# Fitting a nanobody to a Listeria winged helix domain

A surface that mixes acidic side chains with aliphatic and aromatic ones poses a chemical problem: a binder must cover the greasy parts without stripping water from charges it cannot compensate. This site, formed mostly by beta strands, lies on an ArnR1-like winged helix-turn-helix domain-containing protein from Listeria.

The target sequence: MINKEFVKEKLCALTLLKQLNEKYLSFERIRVDPPRSLSVYDIKQVAYILDTFVTYGIVIFEVEGQDRVYYLTSLGKRLIQKVHQRQ

The starting binder, a 124-residue nanobody: QVQLVESGGGLVQAGGSLRLSCAASRRLSDEWAMAWFRQAPGKEREFVAKIVLIGDRTTYGDSVKGRFTISRDKGKNTVYLQMDSLKPEDTAVYYCAARVVRSYTSGEEAYDYWGQGTQVTVSS

Modelled complex:
């Protein structure tokens, strides 16, 4: 039996990477008016995964007032490209 | 090491326009931000505009919103500041600055590289 929390976490992470690969993400925008693909995930889980991506250099952010704006790094882009090519 | 050189400053009448350029000594990766700051005599340096090269996200100071536009030329290592509807209050030395984007750092103190500045003077 697959751990449902692990699968949900993985799906959230992949969704965030897909969104970041298209456009930077405002955390306040996600919190207030999430895109449909992210609306099913708890905001605390989203924050945790983004912080994990920052720790591993996949994502960076800047603070703008009370908001954090997240960007996919060159490393993050290369990792997404590698996964895509394996399919 | 990055060197920044501003150009395009000068004297202009109120209501007029100027375009500032900032050339970087080498191509900057998407993980960089470039910004314009300005300093009028006797005042603290003021944030004007920023562009984060990942996605070309732009941010403006409140005093210049709607009048100034920051942009870049991806092929030439150059950032521009288009200044429209200039006012005498826009008179200042304009500085180009650059930094690697780092988590949680965003103020003037976060910028590691600075140009020498270009004077903009707006007459009434």
């Amino acid at each position: 039996m697959i751990n449902k929390e692990f699968v949900k976490e993985k799906l959230c992470a992949l969704t965030l990477l897909k969104q970041l690969n298209e456009k930077y993400l405002s955390f306040e925008r996600i919190r207030v008016d999430p895109p449909r693909s992210l609306s099913v995930y708890d905001i605390k889980q989203v924050a945790y995964i983004l912080d994990t991506f920052v720790t591993y250099g996949i994502v960076i952010f800047e603070v703008e007032g009370q908001d954090r704006v997240y960007y996919l790094t060159s490393l993050g882009k290369r990792l997404i490209q590698k996964v895509h090519q394996r399919q | 090491q990055v060197q920044l050189v501003e150009s395009g400053g000068g004297l202009v009448q109120a209501g007029g326009s100027l375009r500032l350029s900032c050339a970087a000594s080498r191509r900057l990766s998407d993980e960089w931000a470039m910004a314009w700051f300005r300093q009028a005599p006797g005042k603290e340096r003021e944030f004007v505009a920023k562009i984060v090269l990942i996605g070309d996200r732009t941010t403006y100071g409140d005093s210049v919103k709607g009048r100034f536009t920051i942009s870049r030329d991806k092929g030439k290592n150059t950032v521009y500041l288009q200044m429209d509807s200039l006012k005498p209050e826009d008179t200042a030395v304009y500085y180009c600055a650059a930094r690697v984007v780092r988590s949680y750092t965003s103020g003037e103190e976060a910028y590691d590289y600075w140009g020498q500045g270009t004077q903009v003077t707006v007459s009434s």

Nothing here is measured; all structures and effects on binding are computed. Numbering runs sequentially along each chain, without an antibody scheme. Substitutions are always in the binder, and each mutant is built on and compared with the incumbent, the best design so far. The starting design has no reliable pose, so its contacts are unknown.

1. Does changing Val101 to Lys, in CDR3, enhance predicted binding? Prediction: no, binding is about the same. The added positive charge leaves the nanobody without a dependable placement.

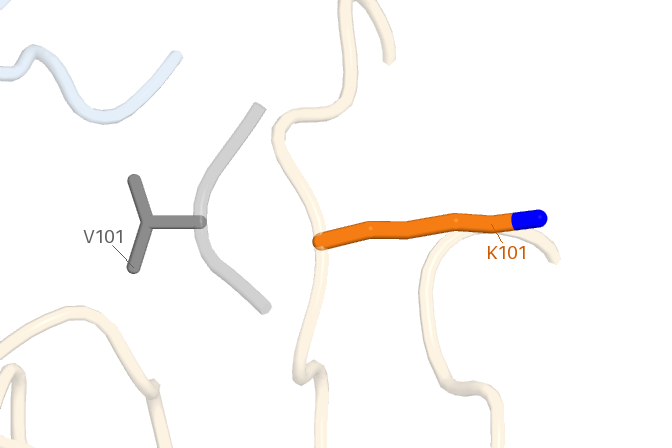
Val101 to Lys, with the old binder laid onto the new pose and no target residue in range; close-ups show old side chains in gray, new ones in orange and target residues in blue. Each close-up shows one of several predicted models, with close polar atoms joined by dashes; the text counts only contacts that most of the models share.

2. Does Thr59 to Ser, in CDR2, gain or lose modelled affinity? Prediction: neither. Removing a methyl while keeping the hydroxyl is a small change, and the pose stays uncertain.

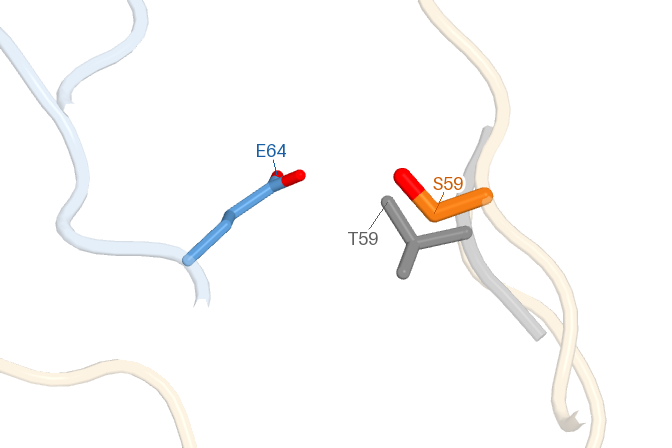
Thr59 to Ser, with target Glu64.

3. Would a mutant with Asp30 to Tyr in CDR1 and Ser103 to Phe in CDR3 improve on the incumbent? Prediction: no, it is a lateral change. Two new aromatic rings bring no credible docking arrangement.

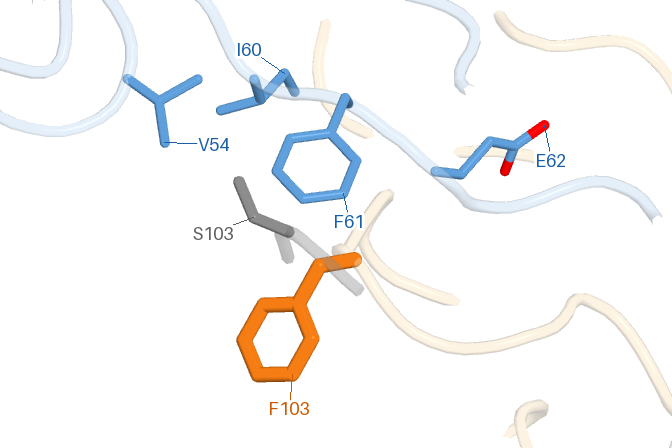
Ser103 to Phe, with target Val54, Ile60, Phe61 and Glu62.

4. How would predicted binding shift with Tyr104 to Phe in CDR3? Prediction: it would probably not shift. The ring loses its hydroxyl, the pose remains unresolved, and the starting design is still the incumbent.

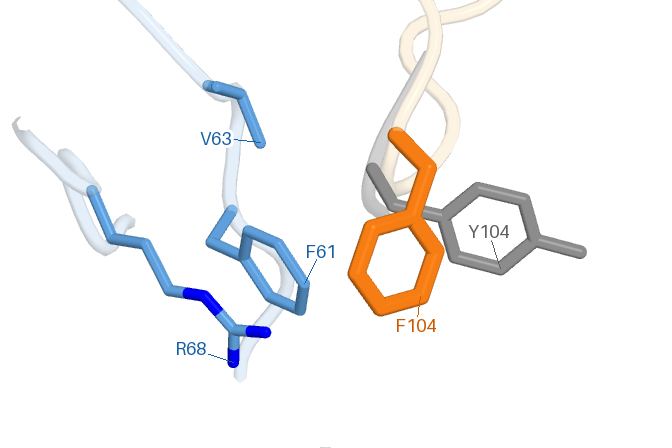
Tyr104 to Phe, with target Phe61, Val63 and Arg68.

5. Do Val52 to Thr in CDR2 and Tyr104 to Ser in CDR3 together enhance predicted binding? Prediction: yes, and this mutant becomes the incumbent. A defined pose emerges. Thr52 hydrogen-bonds to target Glu62 and packs against it and Tyr71, while Ser104 grazes target Phe61 and Val63. Threonine is about the size of valine but can donate a hydrogen bond, which plausibly suits an acidic neighbor. Removing the bulky tyrosine may also matter, so neither substitution can take the credit alone.

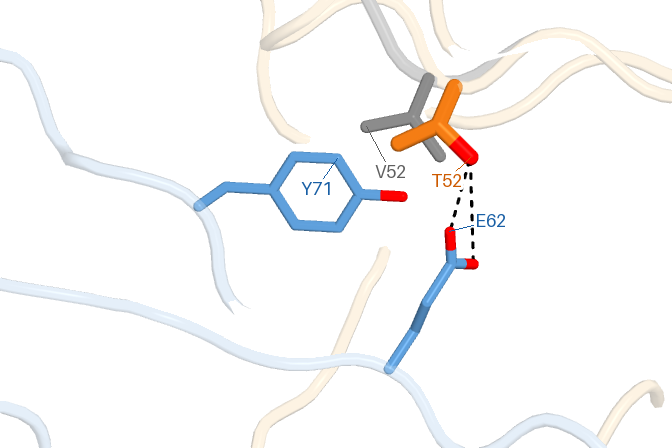
Val52 to Thr, with target Glu62 and Tyr71.

6. In CDR2, Arg57 lies against target Tyr24, Val69 and Tyr71 and forms a salt bridge with Glu64; Glu108 in CDR3 makes no consistent contact. Does Arg57 to Glu with Glu108 to Gly gain or lose modelled affinity? Prediction: it loses a great deal. The pose is no longer reliable. An acid facing target Glu64 is a likely cause, though glycine could also loosen CDR3.

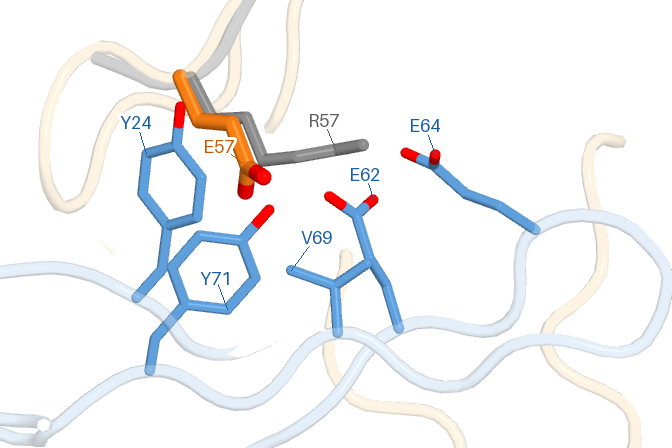
Arg57 to Glu, laid onto the earlier pose, with target Tyr24, Glu62, Glu64, Val69 and Tyr71.

7. Thr52 holds its hydrogen bond to target Glu62, and Thr105 in CDR3 brushes target Phe61, Val63 and Arg68. Would Thr52 to His with Thr105 to Trp improve on the incumbent? Prediction: no, it is a major setback. No convincing pose remains. Both substitutions add bulk, and either could crowd the interface.

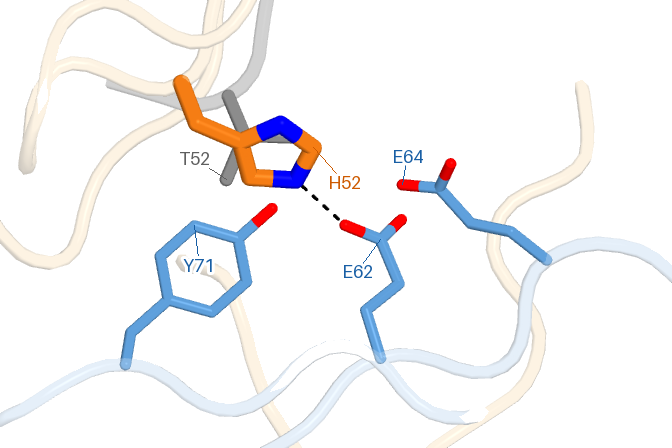
Thr52 to His, with target Glu62, Glu64 and Tyr71.

8. Gly55 in CDR2 lightly touches target Tyr24 and Tyr71. How would predicted binding shift with Gly55 to Arg? Prediction: it would likely weaken sharply. The placement becomes uncertain. There may be no room for arginine beside the tyrosines, or the loop may need a backbone shape that glycine adopts most easily.

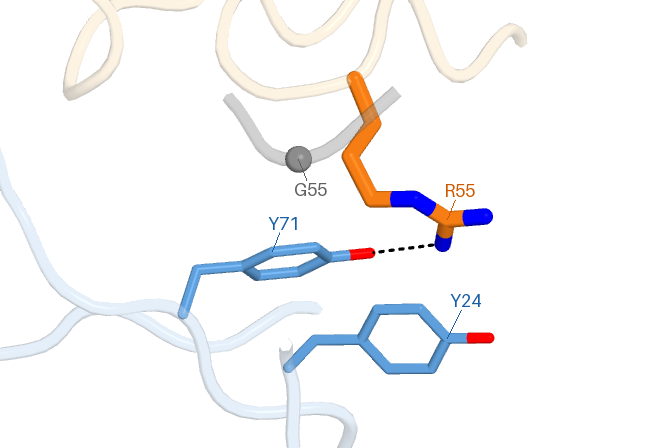
Gly55 to Arg, with target Tyr24 and Tyr71.

9. Arg57 provides both packing and a salt bridge to target Glu64. Does Arg57 to Leu enhance predicted binding? Prediction: no, it greatly reduces binding. This substitution alone is enough to unsettle the pose. Leucine offers a greasy surface but, like the earlier glutamate, lacks arginine's reach and positive charge, suggesting that this position needs one or both.

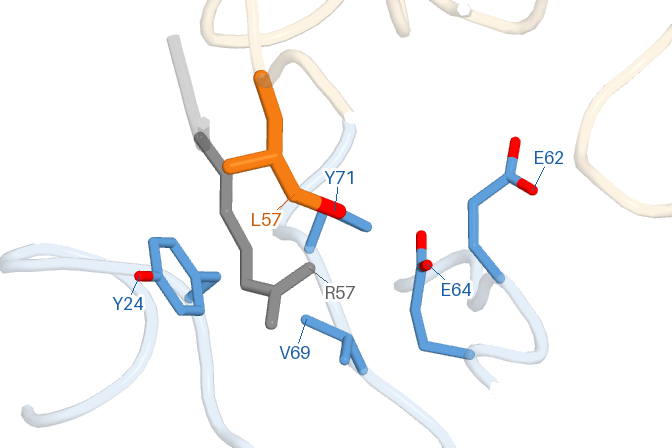
Arg57 to Leu, with target Tyr24, Glu62, Glu64, Val69 and Tyr71.

10. Val100 in CDR3 has no persistent contact with the target. Does Val100 to Ser gain or lose modelled affinity? Prediction: it gains, and the mutant is the new incumbent. Ser100 makes no persistent contact either. Elsewhere, binder Glu31 now packs against target Ile60, while binder Ser103 stops packing against Phe61. The smaller, polar side chain may let the loops settle differently, but these contacts do not clearly explain the gain.

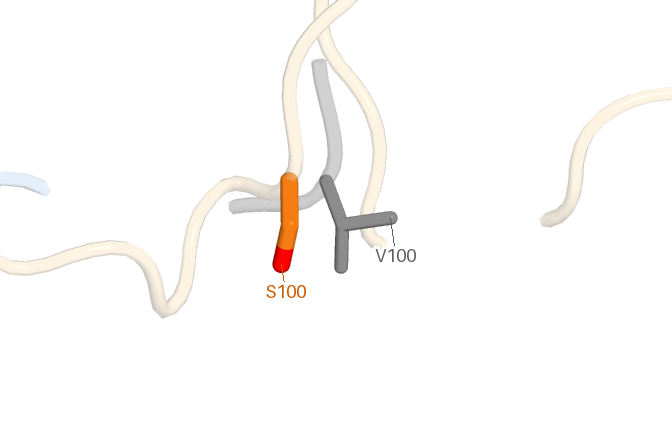
Val100 to Ser, with no target residue close enough to draw.

11. Thr59 now hydrogen-bonds to target Glu64, and Arg102 in CDR3 skims target Ile60. Would Thr59 to Tyr with Arg102 to Phe improve on the incumbent? Prediction: no, it is a large setback. The mutant has no trustworthy pose. Tyrosine may carry its hydroxyl too far out to keep the hydrogen bond, but the phenylalanine could also be responsible.

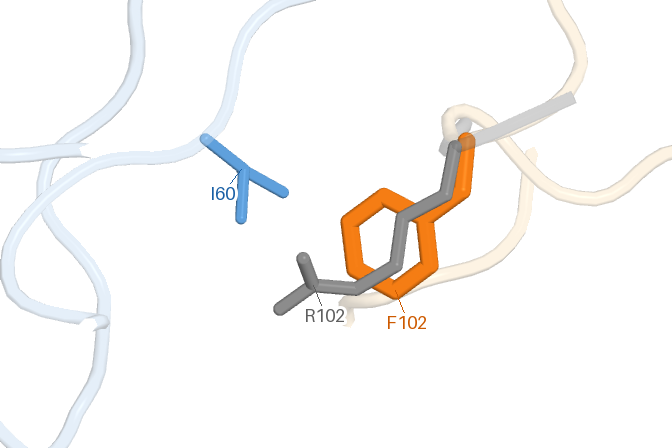
Arg102 to Phe, laid onto the earlier pose, with target Ile60.

12. Thr52 sits against target Glu62 and Tyr71, with Arg102 just reaching Ile60. How would predicted binding shift with Thr52 to Glu and Arg102 to Gly? Prediction: it would likely weaken greatly. The pose is lost. The pair adds an acid beside target Glu62 and removes a positive charge, so repulsion is plausible, although the two effects cannot be separated.

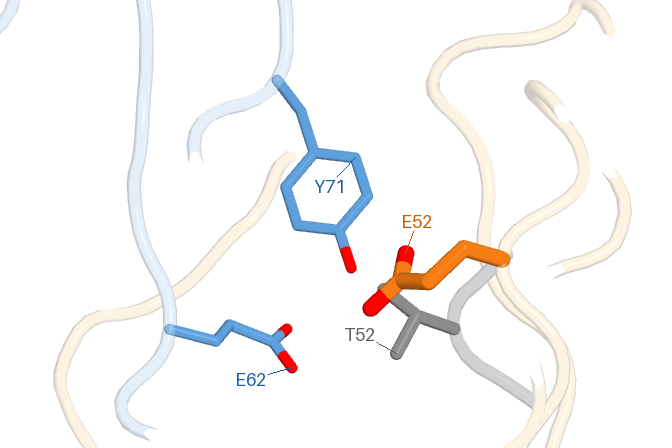
Thr52 to Glu, with target Glu62 and Tyr71.

13. Thr52 has the carboxylate of target Glu62 as its hydrogen-bond partner. Does Thr52 to Lys alone enhance predicted binding? Prediction: no, it reduces binding severely. Despite the complementary charge, no stable placement is found. Histidine, glutamate and lysine differ in charge but are all larger than threonine, so limited space is the simplest reading, with only lysine tested alone.

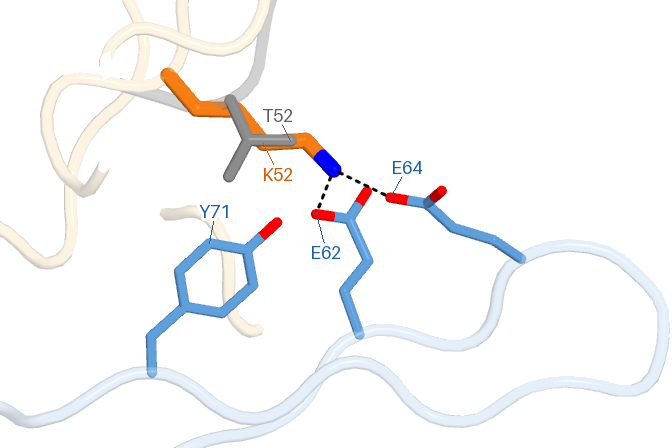
Thr52 to Lys, with target Glu62, Glu64 and Tyr71.

14. Arg102 has only a glancing contact with target Ile60. Does Arg102 to His gain or lose modelled affinity? Prediction: neither, and the incumbent stays. His102 packs against Ile60, but binder Val101 stops doing so, perhaps cancelling the benefit. Arginine does not appear essential here.

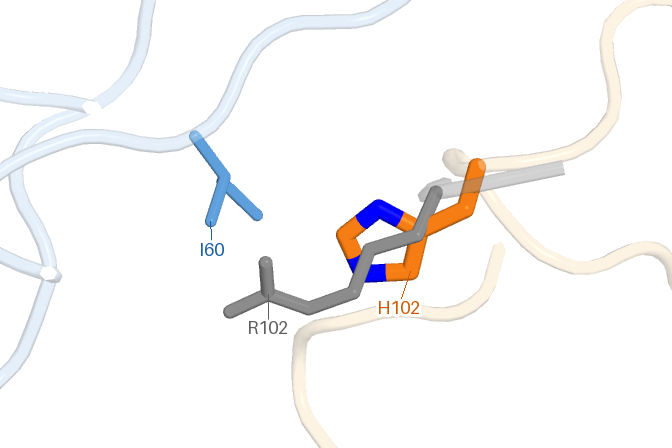
Arg102 to His, with target Ile60.

15. Ala33 in CDR1 makes marginal contact with target Glu62. Would Ala33 to Val improve on the incumbent? Prediction: yes, an improvement, and it is carried forward. Val33 is no more engaged than alanine was, but binder Arg57 and Arg99 both gain salt bridges to Glu62. The branched side chain may help position these arginines, which would make its benefit indirect.

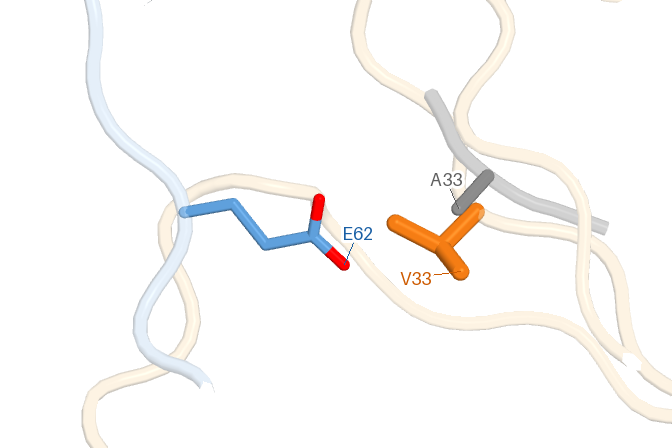
Ala33 to Val, with target Glu62.

16. Ser103 only brushes target Val63. How would predicted binding shift with Ser103 to Ala? Prediction: it would probably not shift, so the incumbent stands. Alanine keeps the same faint contact, suggesting that the hydroxyl contributes little.

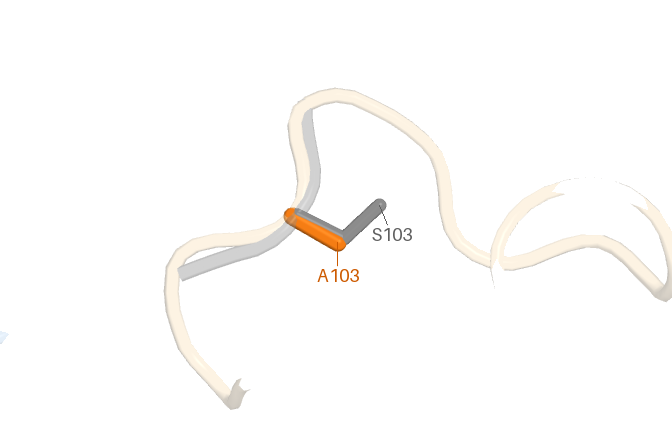
Ser103 to Ala, with no target residue close enough to draw.

17. Val101 packs against target Glu62. Does Val101 to Tyr enhance predicted binding? Prediction: no, it reduces binding drastically. The pose becomes unreliable, perhaps because the ring crowds the salt bridges around Glu62. The neutral result for lysine came in a design with no defined interface to disturb.

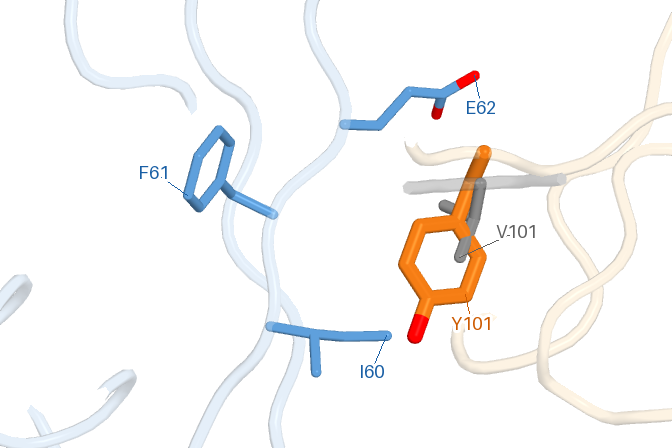
Val101 to Tyr, with target Ile60, Phe61 and Glu62.

The best design overall is mutant 15, which carries Ala33 to Val, Val52 to Thr, Val100 to Ser and Tyr104 to Ser. It is predicted to bind far better than the starting design, though confidence in its interface is only moderate.

Its sequence: QVQLVESGGGLVQAGGSLRLSCAASRRLSDEWVMAWFRQAPGKEREFVAKITLIGDRTTYGDSVKGRFTISRDKGKNTVYLQMDSLKPEDTAVYYCAARSVRSSTSGEEAYDYWGQGTQVTVSS

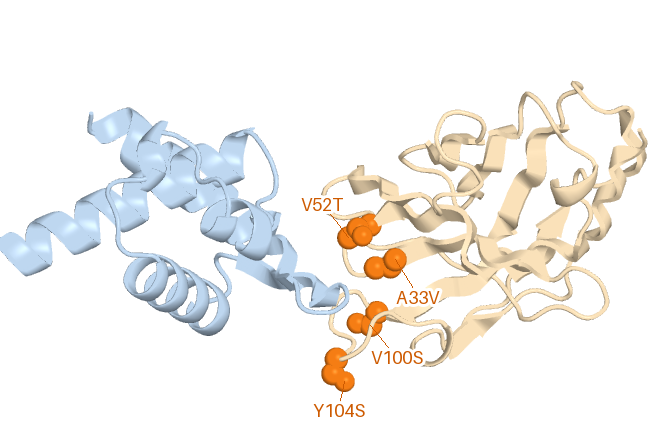
The final complex, with the target in pale blue, the binder in pale orange and the side chains that differ from the start as orange spheres.

The predictions favor a binder that surrounds the target's two glutamates with positive charge. Binder Lys50 and Arg57 each pair with Glu62 and Glu64, and Arg99 adds a salt bridge to Glu62. Position 57 suits a long, basic side chain that can also lie against target Tyr24, Val69 and Tyr71. Position 52 suits a small hydrogen-bond donor beside target Glu62 and Tyr71. Packing completes the interface: binder Ile54 against Tyr71, Val101 against Glu62, and Glu31 and Arg102 against Ile60.

The models also favor valine at binder position 33 and serine at 100, probably for indirect reasons, and tolerate histidine at 102 and alanine at 103. They argue against removing Arg57 or adding bulk at 52, 55 or 101. Even beside this acidic patch, a positive charge seems to help only where there is room for it.